How can a small helical protein grip a surface made largely of loops, where acidic side chains and exposed backbone carbonyls surround small nonpolar patches? That is the problem posed by this site on a ferredoxin from Bacteroidota. All structures here are models, so every effect on binding is a computed estimate that has not been tested in the laboratory.

Target: MLYLHRKGKLSIDIKEDMAIKITDECINCGACEPECPNNAIYDAGSAWRFSDGTNLRGIIDFGATQVDAEAVQDAVSDEYYYIVSDKCTECKGFHDEPQCAAVCPVDCCVDDEDVRETETELLEKKAWLHQEG

Starting binder: SARLRRLRREMRQVNQPHRRARDQLRRQLRQVRRGGTEATRATLQNQLRAFQRKFIAQIIAYLERYLRR

The predicted pose of the binder on its target:
Amino acid sequence: MLYLHRKGKLSIDIKEDMAIKITDECINCGACEPECPNNAIYDAGSAWRFSDGTNLRGIIDFGATQVDAEAVQDAVSDEYYYIVSDKCTECKGFHDEPQCAAVCPVDCCVDDEDVRETETELLEKKAWLHQEG
Amino acid sequence: SARLRRLRREMRQVNQPHRRARDQLRRQLRQVRRGGTEATRATLQNQLRAFQRKFIAQIIAYLERYLRR
Repeated sequence: MLYLHRKGKLSIDIKEDMAIKITDECINCGACEPECPNNAIYDAGSAWRFSDGTNLRGIIDFGATQVDAEAVQDAVSDEYYYIVSDKCTECKGFHDEPQCAAVCPVDCCVDDEDVRETETELLEKKAWLHQEG
Repeated sequence: SARLRRLRREMRQVNQPHRRARDQLRRQLRQVRRGGTEATRATLQNQLRAFQRKFIAQIIAYLERYLRR
């Protein structure tokens, strides 16, 4: 036990979580939208903003560039609800599990294998989205 | 499938009043920044969520009846 703490386990004991995506099984019911603590979920065809449901305002740093948190961004999908992965924290710091998946009547809110984030990264994203600390 | 696409269109039609009210409240939330506080914004956000949950419960009941057919 002490040895593991000092060496950090032989492999990093970090669970990688996957971001959540909505599949083409979505029926446009909207049940998931109000359950997202970051307002990452939007109905088909709706434009989105970083500032929606967050404390991000004005010009923010985003990777190697800057964006206006209040600027309108193009909808990700025109056919059914969608999740903005840059606003998704998988509910870390708010709930034990993703609430969108918990409420979906057709179970179309699933892991996105192409977007992997550690719990530490997700908690840092939460702090960034809500300007904590 | 054609059945799924039809259900999506029906859901959008039934959900239209909610989407209009949501968009109006969301616009109000964006305006609060100038004269509001974070506590005021959080209160309005919670009111929006409560409104959405109430309306969506009715939509889910409709869906459950539809799926039994």

The binder has two helices and is the first reference; any design that improves on the reference replaces it. Edited residues always belong to the binder, and the partners they touch belong to the target.

## Positions 12, 49 and 52

What does p.Arg12His/p.Arg49Ile/p.Gln52Leu do, given that Arg12 rests on Asn28, Arg49 hydrogen-bonds to the Cys36 and Pro37 backbone, and Gln52 bonds to Glu33 and touches Pro34?

It comes out far behind in the prediction, with no reliable docking. Isoleucine and leucine cannot supply those hydrogen bonds, though no single edit can be blamed.

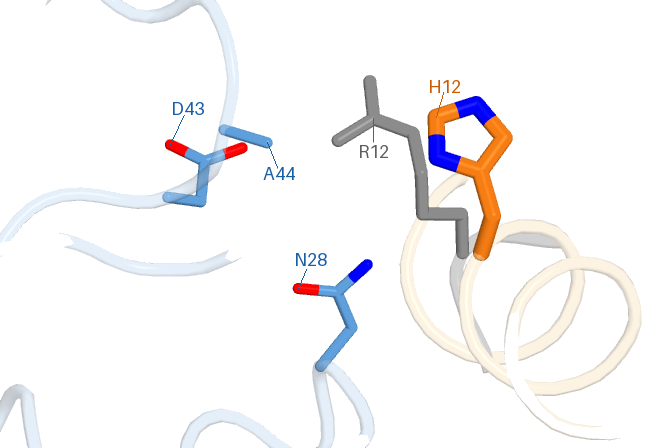
The p.Arg12His edit on the earlier pose near Asn28, Asp43 and Ala44, with old side chains gray, new ones orange and target residues blue. These views use one predicted model apiece and draw its polar contacts as dashes; the discussion ignores those that don't recur across predictions.

## Position 15

Binder Asn15 only grazes Asn28, Cys29 and Tyr81. How does p.Asn15Gln fare?

It is predicted to improve binding and becomes the reference. The binder shifts, and Gln15 hydrogen-bonds to the Cys29 backbone. The extra methylene probably brings the amide within reach of the loop.

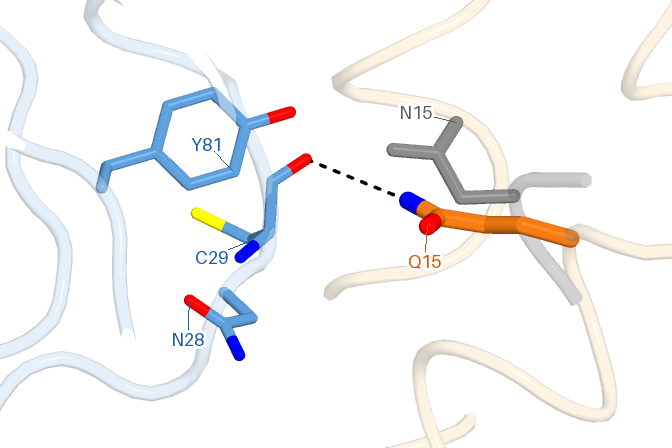
The p.Asn15Gln edit beside target Asn28, Cys29 and Tyr81.

## Along the first helix

Gln15 now bonds to Cys29, Arg33 brushes Asn55 and Arg57, and Arg34 touches His130 and bonds through its backbone to Asn55. What follows from p.Gln15Phe/p.Arg33Ile/p.Arg34Lys?

The design underperforms badly in silico. The pose moves, and none of the new residues keeps a lasting contact. Phenylalanine's inability to replace the amide's hydrogen bond may contribute.

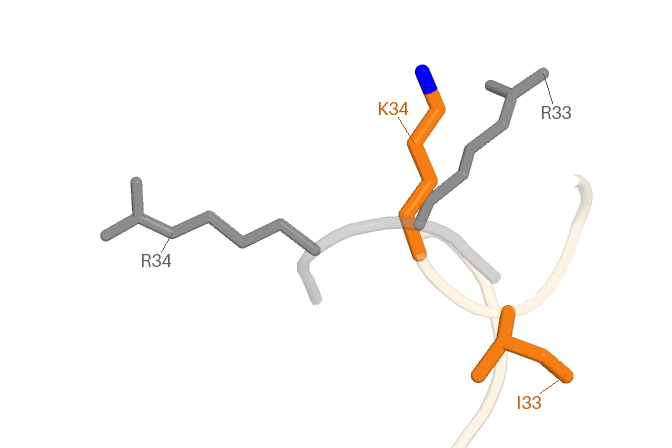
The p.Arg33Ile and p.Arg34Lys edits, with the old binder on the new pose and no target residue nearby.

## Position 22

What happens with p.Arg22Trp, where the binder's arginine forms a salt bridge with Asp43?

The edit is predicted to destabilize the complex severely, and the model finds no convincing placement. The bulky, rigid indole may be hard to accommodate here.

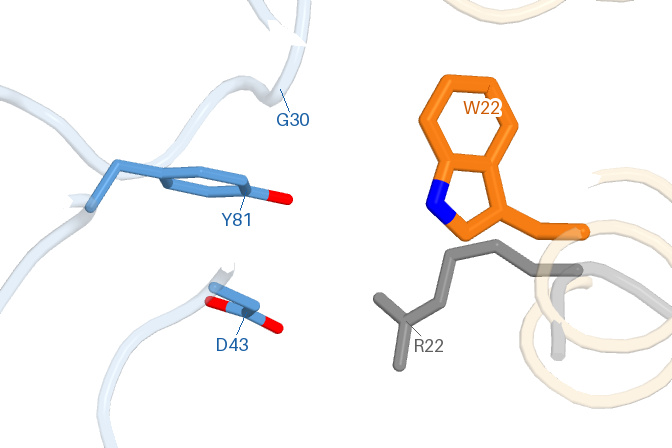
The p.Arg22Trp edit near target Gly30, Asp43 and Tyr81.

## A charge and a leucine

Arg30 pairs with Glu33, touches Tyr42 and Asp52, and shares a backbone hydrogen bond with Gly53, while Leu48 lies against Glu33 and Pro34. Where does p.Arg30Glu/p.Leu48Ala land?

It comes out behind in the prediction. The binder shifts, and both positions disengage. Glutamate is probably repelled by this acidic patch, and alanine may be too short to reach the proline.

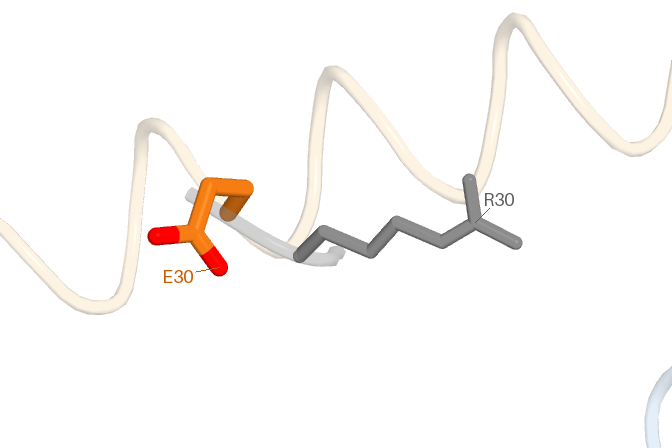
The p.Arg30Glu edit, with the old binder on the new pose and no target residue nearby.

## Positions 22 and 58

What about p.Arg22Leu/p.Gln58Glu, which replaces a partner of Asp43 and a glutamine with no regular contact?

This design outperforms the reference in silico and takes its place. Neither new residue holds the target, but binder Met11 gains packing on Ile27 and Asn28, and Arg12 on Asn28. The salt bridge from position 22 appears dispensable, although the two edits cannot be credited separately.

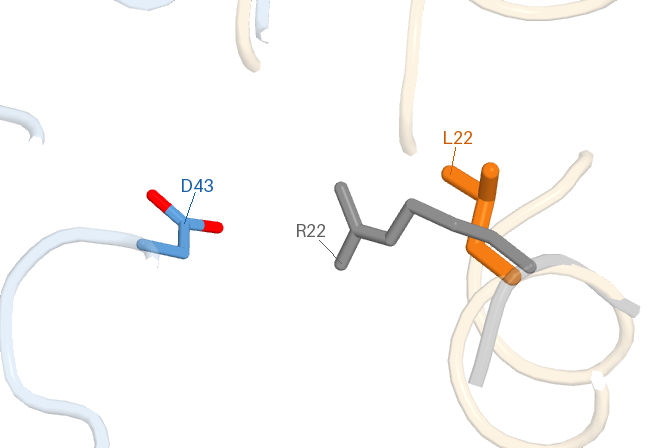
The p.Arg22Leu edit near target Asp43.

## Lysine and histidine

Arg19 has no persistent partner in this reference, while Gln52 bonds to the Gly30 backbone and nestles against Gly30 and Ala31. How does p.Arg19Lys/p.Gln52His compare?

It is predicted to impair binding greatly, and its docking is uncertain. A ring may suit this close approach to the backbone less well than a flexible amide, though the lysine could also matter.

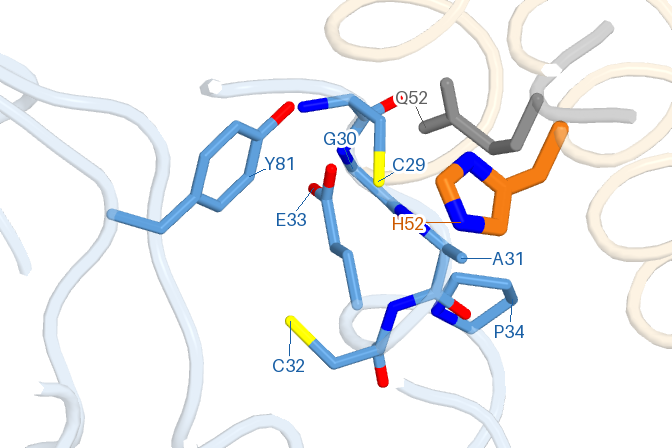
The p.Gln52His edit on the earlier pose, beside target Cys29 through Pro34 and Tyr81.

## Around the turn

Arg26 bridges to Glu33 and Asp43 and bonds to Tyr81, Thr40 is free, and Arg41 skims Pro37 and Gly53. What comes of p.Arg26Lys/p.Thr40Glu/p.Arg41Ile?

The design comes out ahead in the prediction, and all three edits carry forward. Lys26 retains Glu33 and Tyr81, while Glu40 and Ile41 stay clear of the target. Binder Leu29 now meets Pro34, and Arg33 bonds to the Pro34 and Cys36 backbone. These neighboring gains may explain the result.

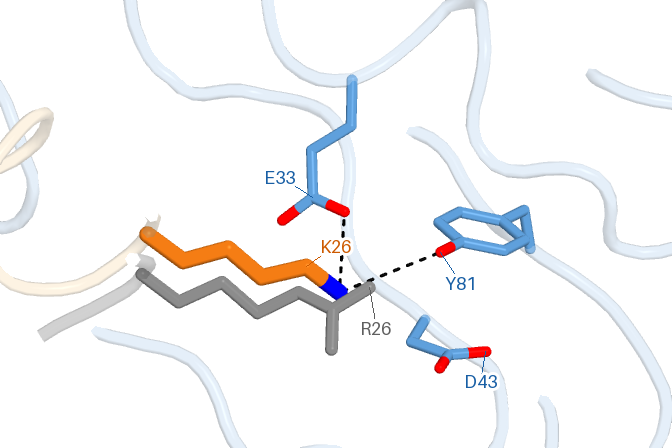
The p.Arg26Lys edit with target Glu33, Asp43 and Tyr81.

## Position 52

What does p.Gln52His do alone, with the glutamine still seated on Gly30 and Ala31?

It is predicted to destabilize the complex markedly. His52 preserves those contacts and adds Pro34, but the pose changes, and binder Arg8, Met11 and Gln15 lose their hold on Asn28. Accommodating the ring may pull the first helix out of place.

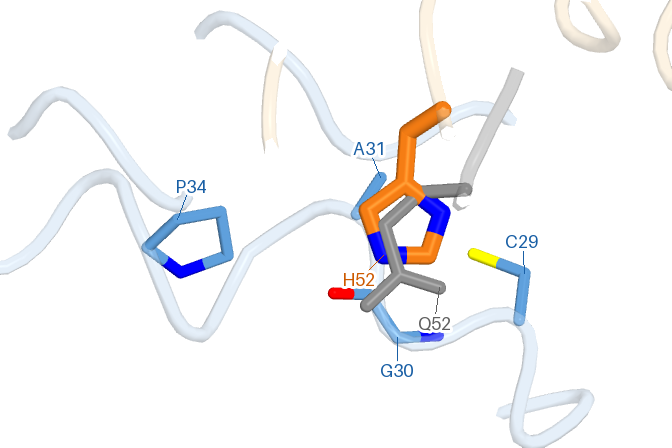
The p.Gln52His edit against target Cys29, Gly30, Ala31 and Pro34.

## Adjacent arginines

Besides its backbone bonds, Arg33 lies on Pro37 and Gly53. Arg34 runs along Gly53, Thr54 and Arg57, bonding to the Thr54 backbone. What is the effect of p.Arg33Ile/p.Arg34Leu?

The design falls far behind in the prediction and has no dependable pose. Hydrocarbon side chains cannot donate hydrogen bonds, which probably leaves this end poorly anchored.

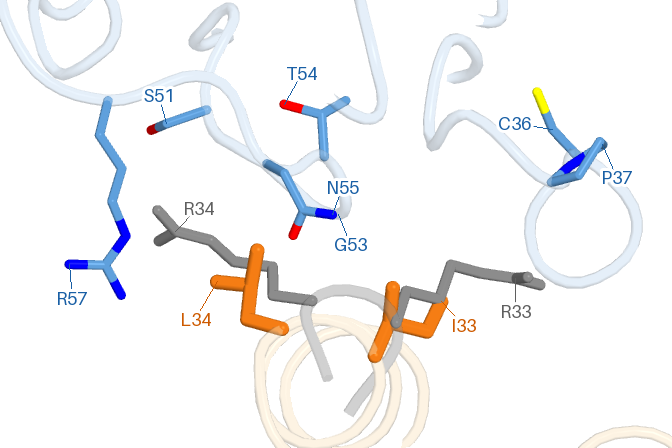
The p.Arg33Ile and p.Arg34Leu edits on the earlier pose, near target Cys36, Pro37, Gly53, Thr54 and Arg57.

## Along the second helix

Asn46 and Tyr66 have no settled partners, and Phe55 just brushes Cys29. How does p.Asn46Arg/p.Phe55His/p.Tyr66Phe perform?

It underperforms by a wide margin in silico. The new residues do not engage the target, and the binder shifts, with Leu29 leaving Pro34. Direct contacts explain little; Phe55 might help hold the helices together.

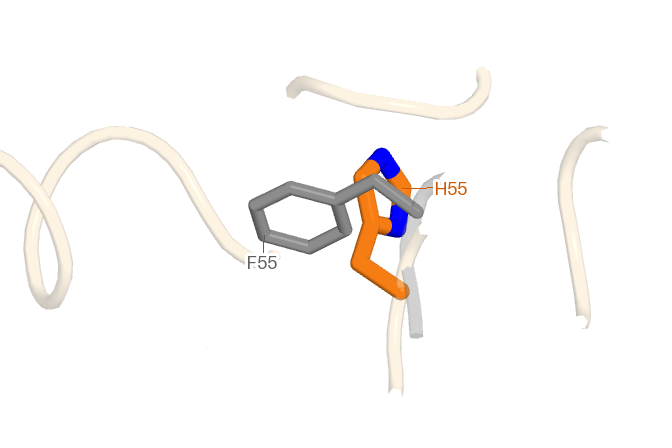
The p.Phe55His edit, with the old binder on the new pose and no target residue nearby.

## Positions 19 and 55

In this reference Arg19 forms a salt bridge with Asp43, and Phe55 sits at the edge of Cys29. What does p.Arg19Lys/p.Phe55His bring?

The pair is predicted to impair binding substantially. Both contacts disappear, and binder Gln52 loses Ala31. Lysine keeps the charge but may lack the reach of arginine; its effect cannot be separated from the histidine's.

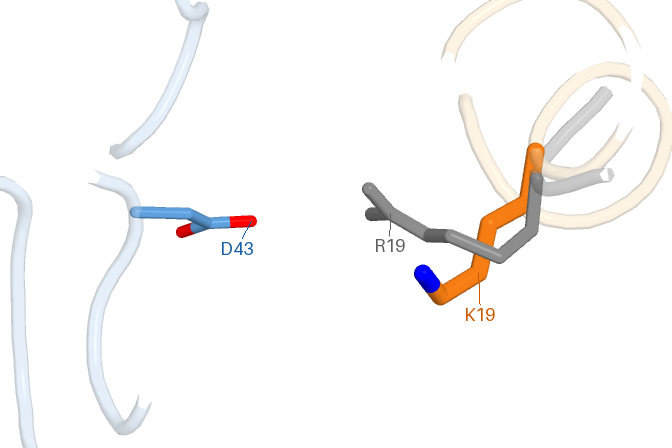
The p.Arg19Lys edit near target Asp43.

## The terminus and two histidines

What results from p.Ser1Asp/p.Gln52His/p.Phe55His, with Ser1 free, Gln52 on Gly30 and Ala31, and Phe55 grazing Cys29?

The design comes out behind in the prediction. His52 again adds Pro34 as the binder moves, and Met11 and Gln15 again release Asn28. The contacts do not establish why the penalty is milder than for p.Gln52His alone.

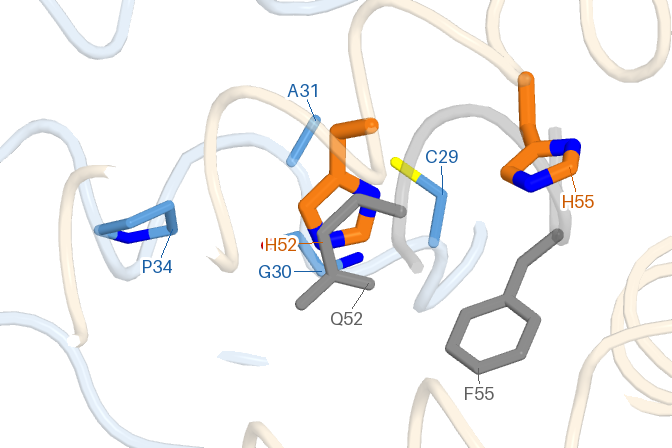
The p.Gln52His and p.Phe55His edits near target Cys29, Gly30, Ala31 and Pro34.

## Positions 19, 22 and 38

Arg19 pairs with Asp43, whereas Leu22 and Glu38 have no stable partners. How does p.Arg19Lys/p.Leu22Trp/p.Glu38Ala turn out?

It underperforms in silico. Lys19 misses Asp43, and Trp22 merely skims Cys29, Gly30 and Tyr81. The large ring seems to offer little in exchange for the lost salt bridge.

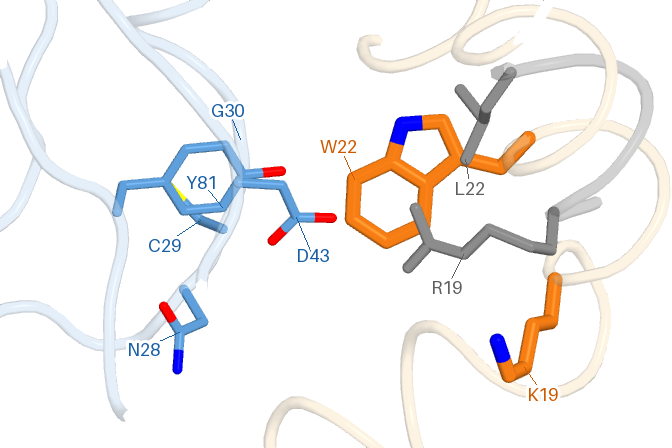
The p.Leu22Trp and p.Arg19Lys edits near target Asn28, Cys29, Gly30, Asp43 and Tyr81.

## Both ends of the first helix

Arg8 bonds to the Asp24 and Cys26 backbone and lies against Ile27, Asn28 and Tyr80, while Arg33 and Arg34 hold the loops around Pro37 and Thr54. What does p.Arg8Tyr/p.Arg33His/p.Arg34Gln change?

It is predicted to destabilize the complex strongly. Tyr8 touches Cys26 and Ile27 without hydrogen bonding, His33 bonds to Gly53, and Gln34 to Arg57. These links probably cannot replace arginine's ability to engage several carbonyls.

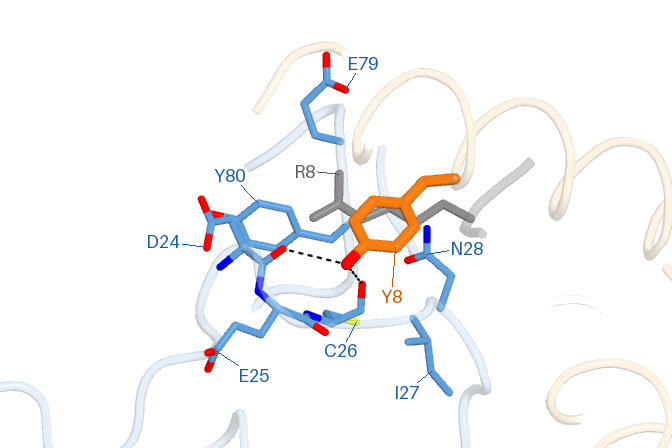
The p.Arg8Tyr edit among target Asp24 through Asn28, Glu79 and Tyr80.

## Position 38

Binder Glu38 makes no sustained contact with the target. What does p.Glu38Ala do by itself?

It comes out far behind in the prediction. Ala38 is equally detached, yet the pose shifts and binder Arg8 loses Asn28 and Tyr80. Local contacts explain neither this nor the smaller penalty when the edit accompanied p.Arg19Lys/p.Leu22Trp.

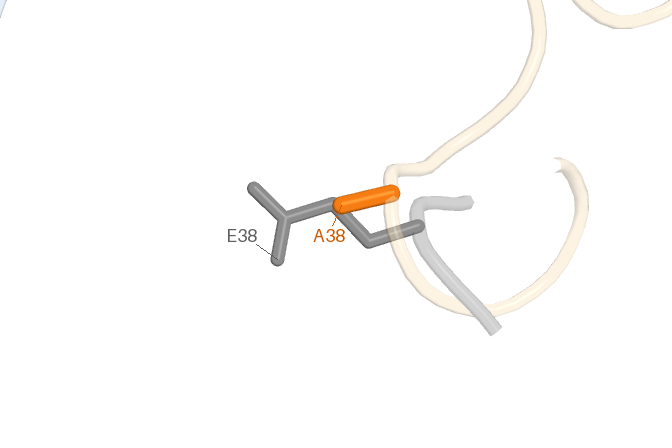
The p.Glu38Ala edit, with the old binder on the new pose and no target residue nearby.

## Smaller polar side chains

Arg12 rests on Asn28 and pairs with Asp43, while Arg33 and Arg34 bond to loop backbone. Where does p.Arg12Tyr/p.Arg33Thr/p.Arg34Asn stand?

The design is predicted to impair binding. Tyr12 and Asn34 disengage, and Thr33 only grazes Arg57. Tyrosine lacks the charge for Asp43, and the other two are probably too short for the original bonds.

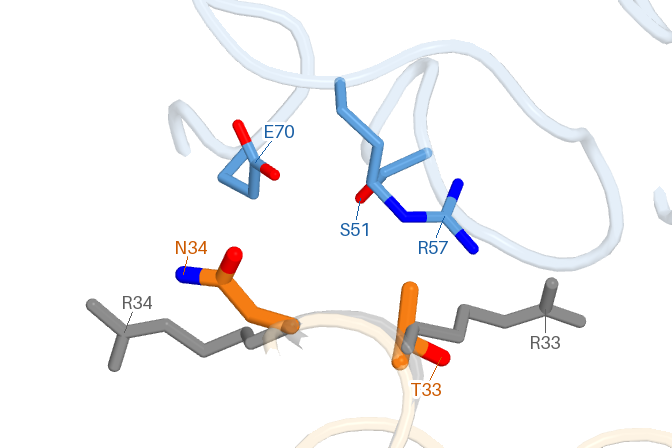
The p.Arg33Thr and p.Arg34Asn edits, with the old binder on the new pose, near target Ser51, Arg57 and Glu70.

## Position 56

Binder Ile56 leans on Cys29. What difference does p.Ile56Val make?

The design is about level in the prediction, so the reference keeps isoleucine. Val56 touches Cys29 and also Pro105, suggesting that either branched hydrocarbon suits this patch.

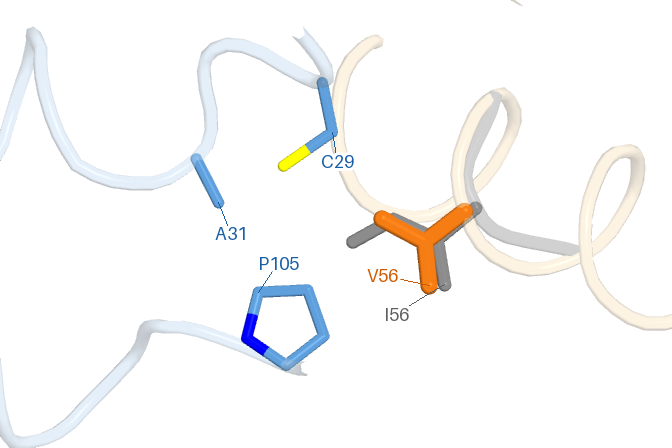
The p.Ile56Val edit near target Cys29, Ala31 and Pro105.

## Positions 45 and 49

Gln45 bonds to the Pro34 backbone, and Arg49 forms a salt bridge with Glu35. How does p.Gln45Met/p.Arg49Val fare?

It underperforms heavily in silico. Met45 lies against Glu35, and Val49 scarcely reaches it. Nonpolar contact is probably a poor substitute beside a carboxylate and an exposed carbonyl.

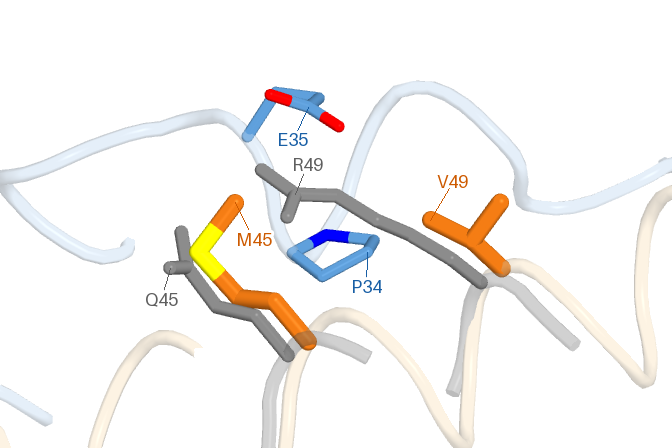
The p.Gln45Met and p.Arg49Val edits beside target Pro34 and Glu35.

## What the target wants

The best design carries p.Asn15Gln/p.Arg22Leu/p.Arg26Lys/p.Thr40Glu/p.Arg41Ile/p.Gln58Glu. It comes out far ahead of the start in the prediction, with a confidently modeled interface.

Final binder: SARLRRLRREMRQVQQPHRRALDQLKRQLRQVRRGGTEAEIATLQNQLRAFQRKFIAEIIAYLERYLRR

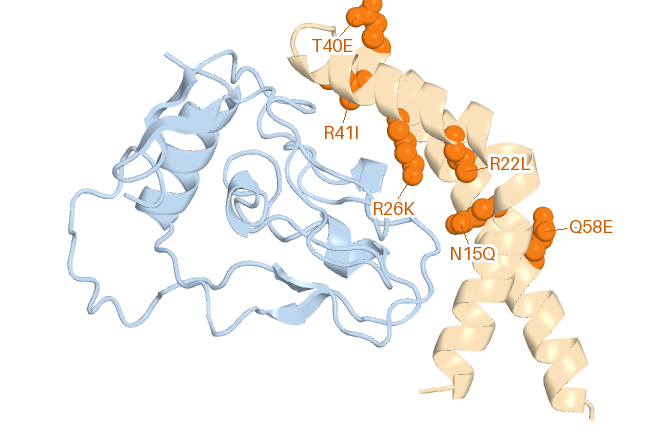
The final complex, with the target pale blue, the binder pale orange and side chains that differ from the start as orange spheres.

The predictions favor long hydrogen-bond donors that reach the target's backbone: binder Arg8 for Asp24 and Cys26, Gln15 for Asn28, Gln52 for Gly30, Arg33 and Gln45 for Pro34, and Arg34 for Thr54. They also favor positive charges facing its acids, with Arg12 and Arg19 at Asp43, Lys26 at Glu33, and Arg49 at Glu35. Aliphatic side chains cover the nonpolar patches: Leu7 and Met11 on Ile27, Leu29 and Leu48 on Pro34, and isoleucine or valine at 56 on Cys29.

Single edits argue against binder Trp22, His52 and Ala38. Combined edits suggest, less certainly, avoiding Lys19, Glu30, His55, and shorter or nonpolar replacements for the arginines that bond to the target's backbone.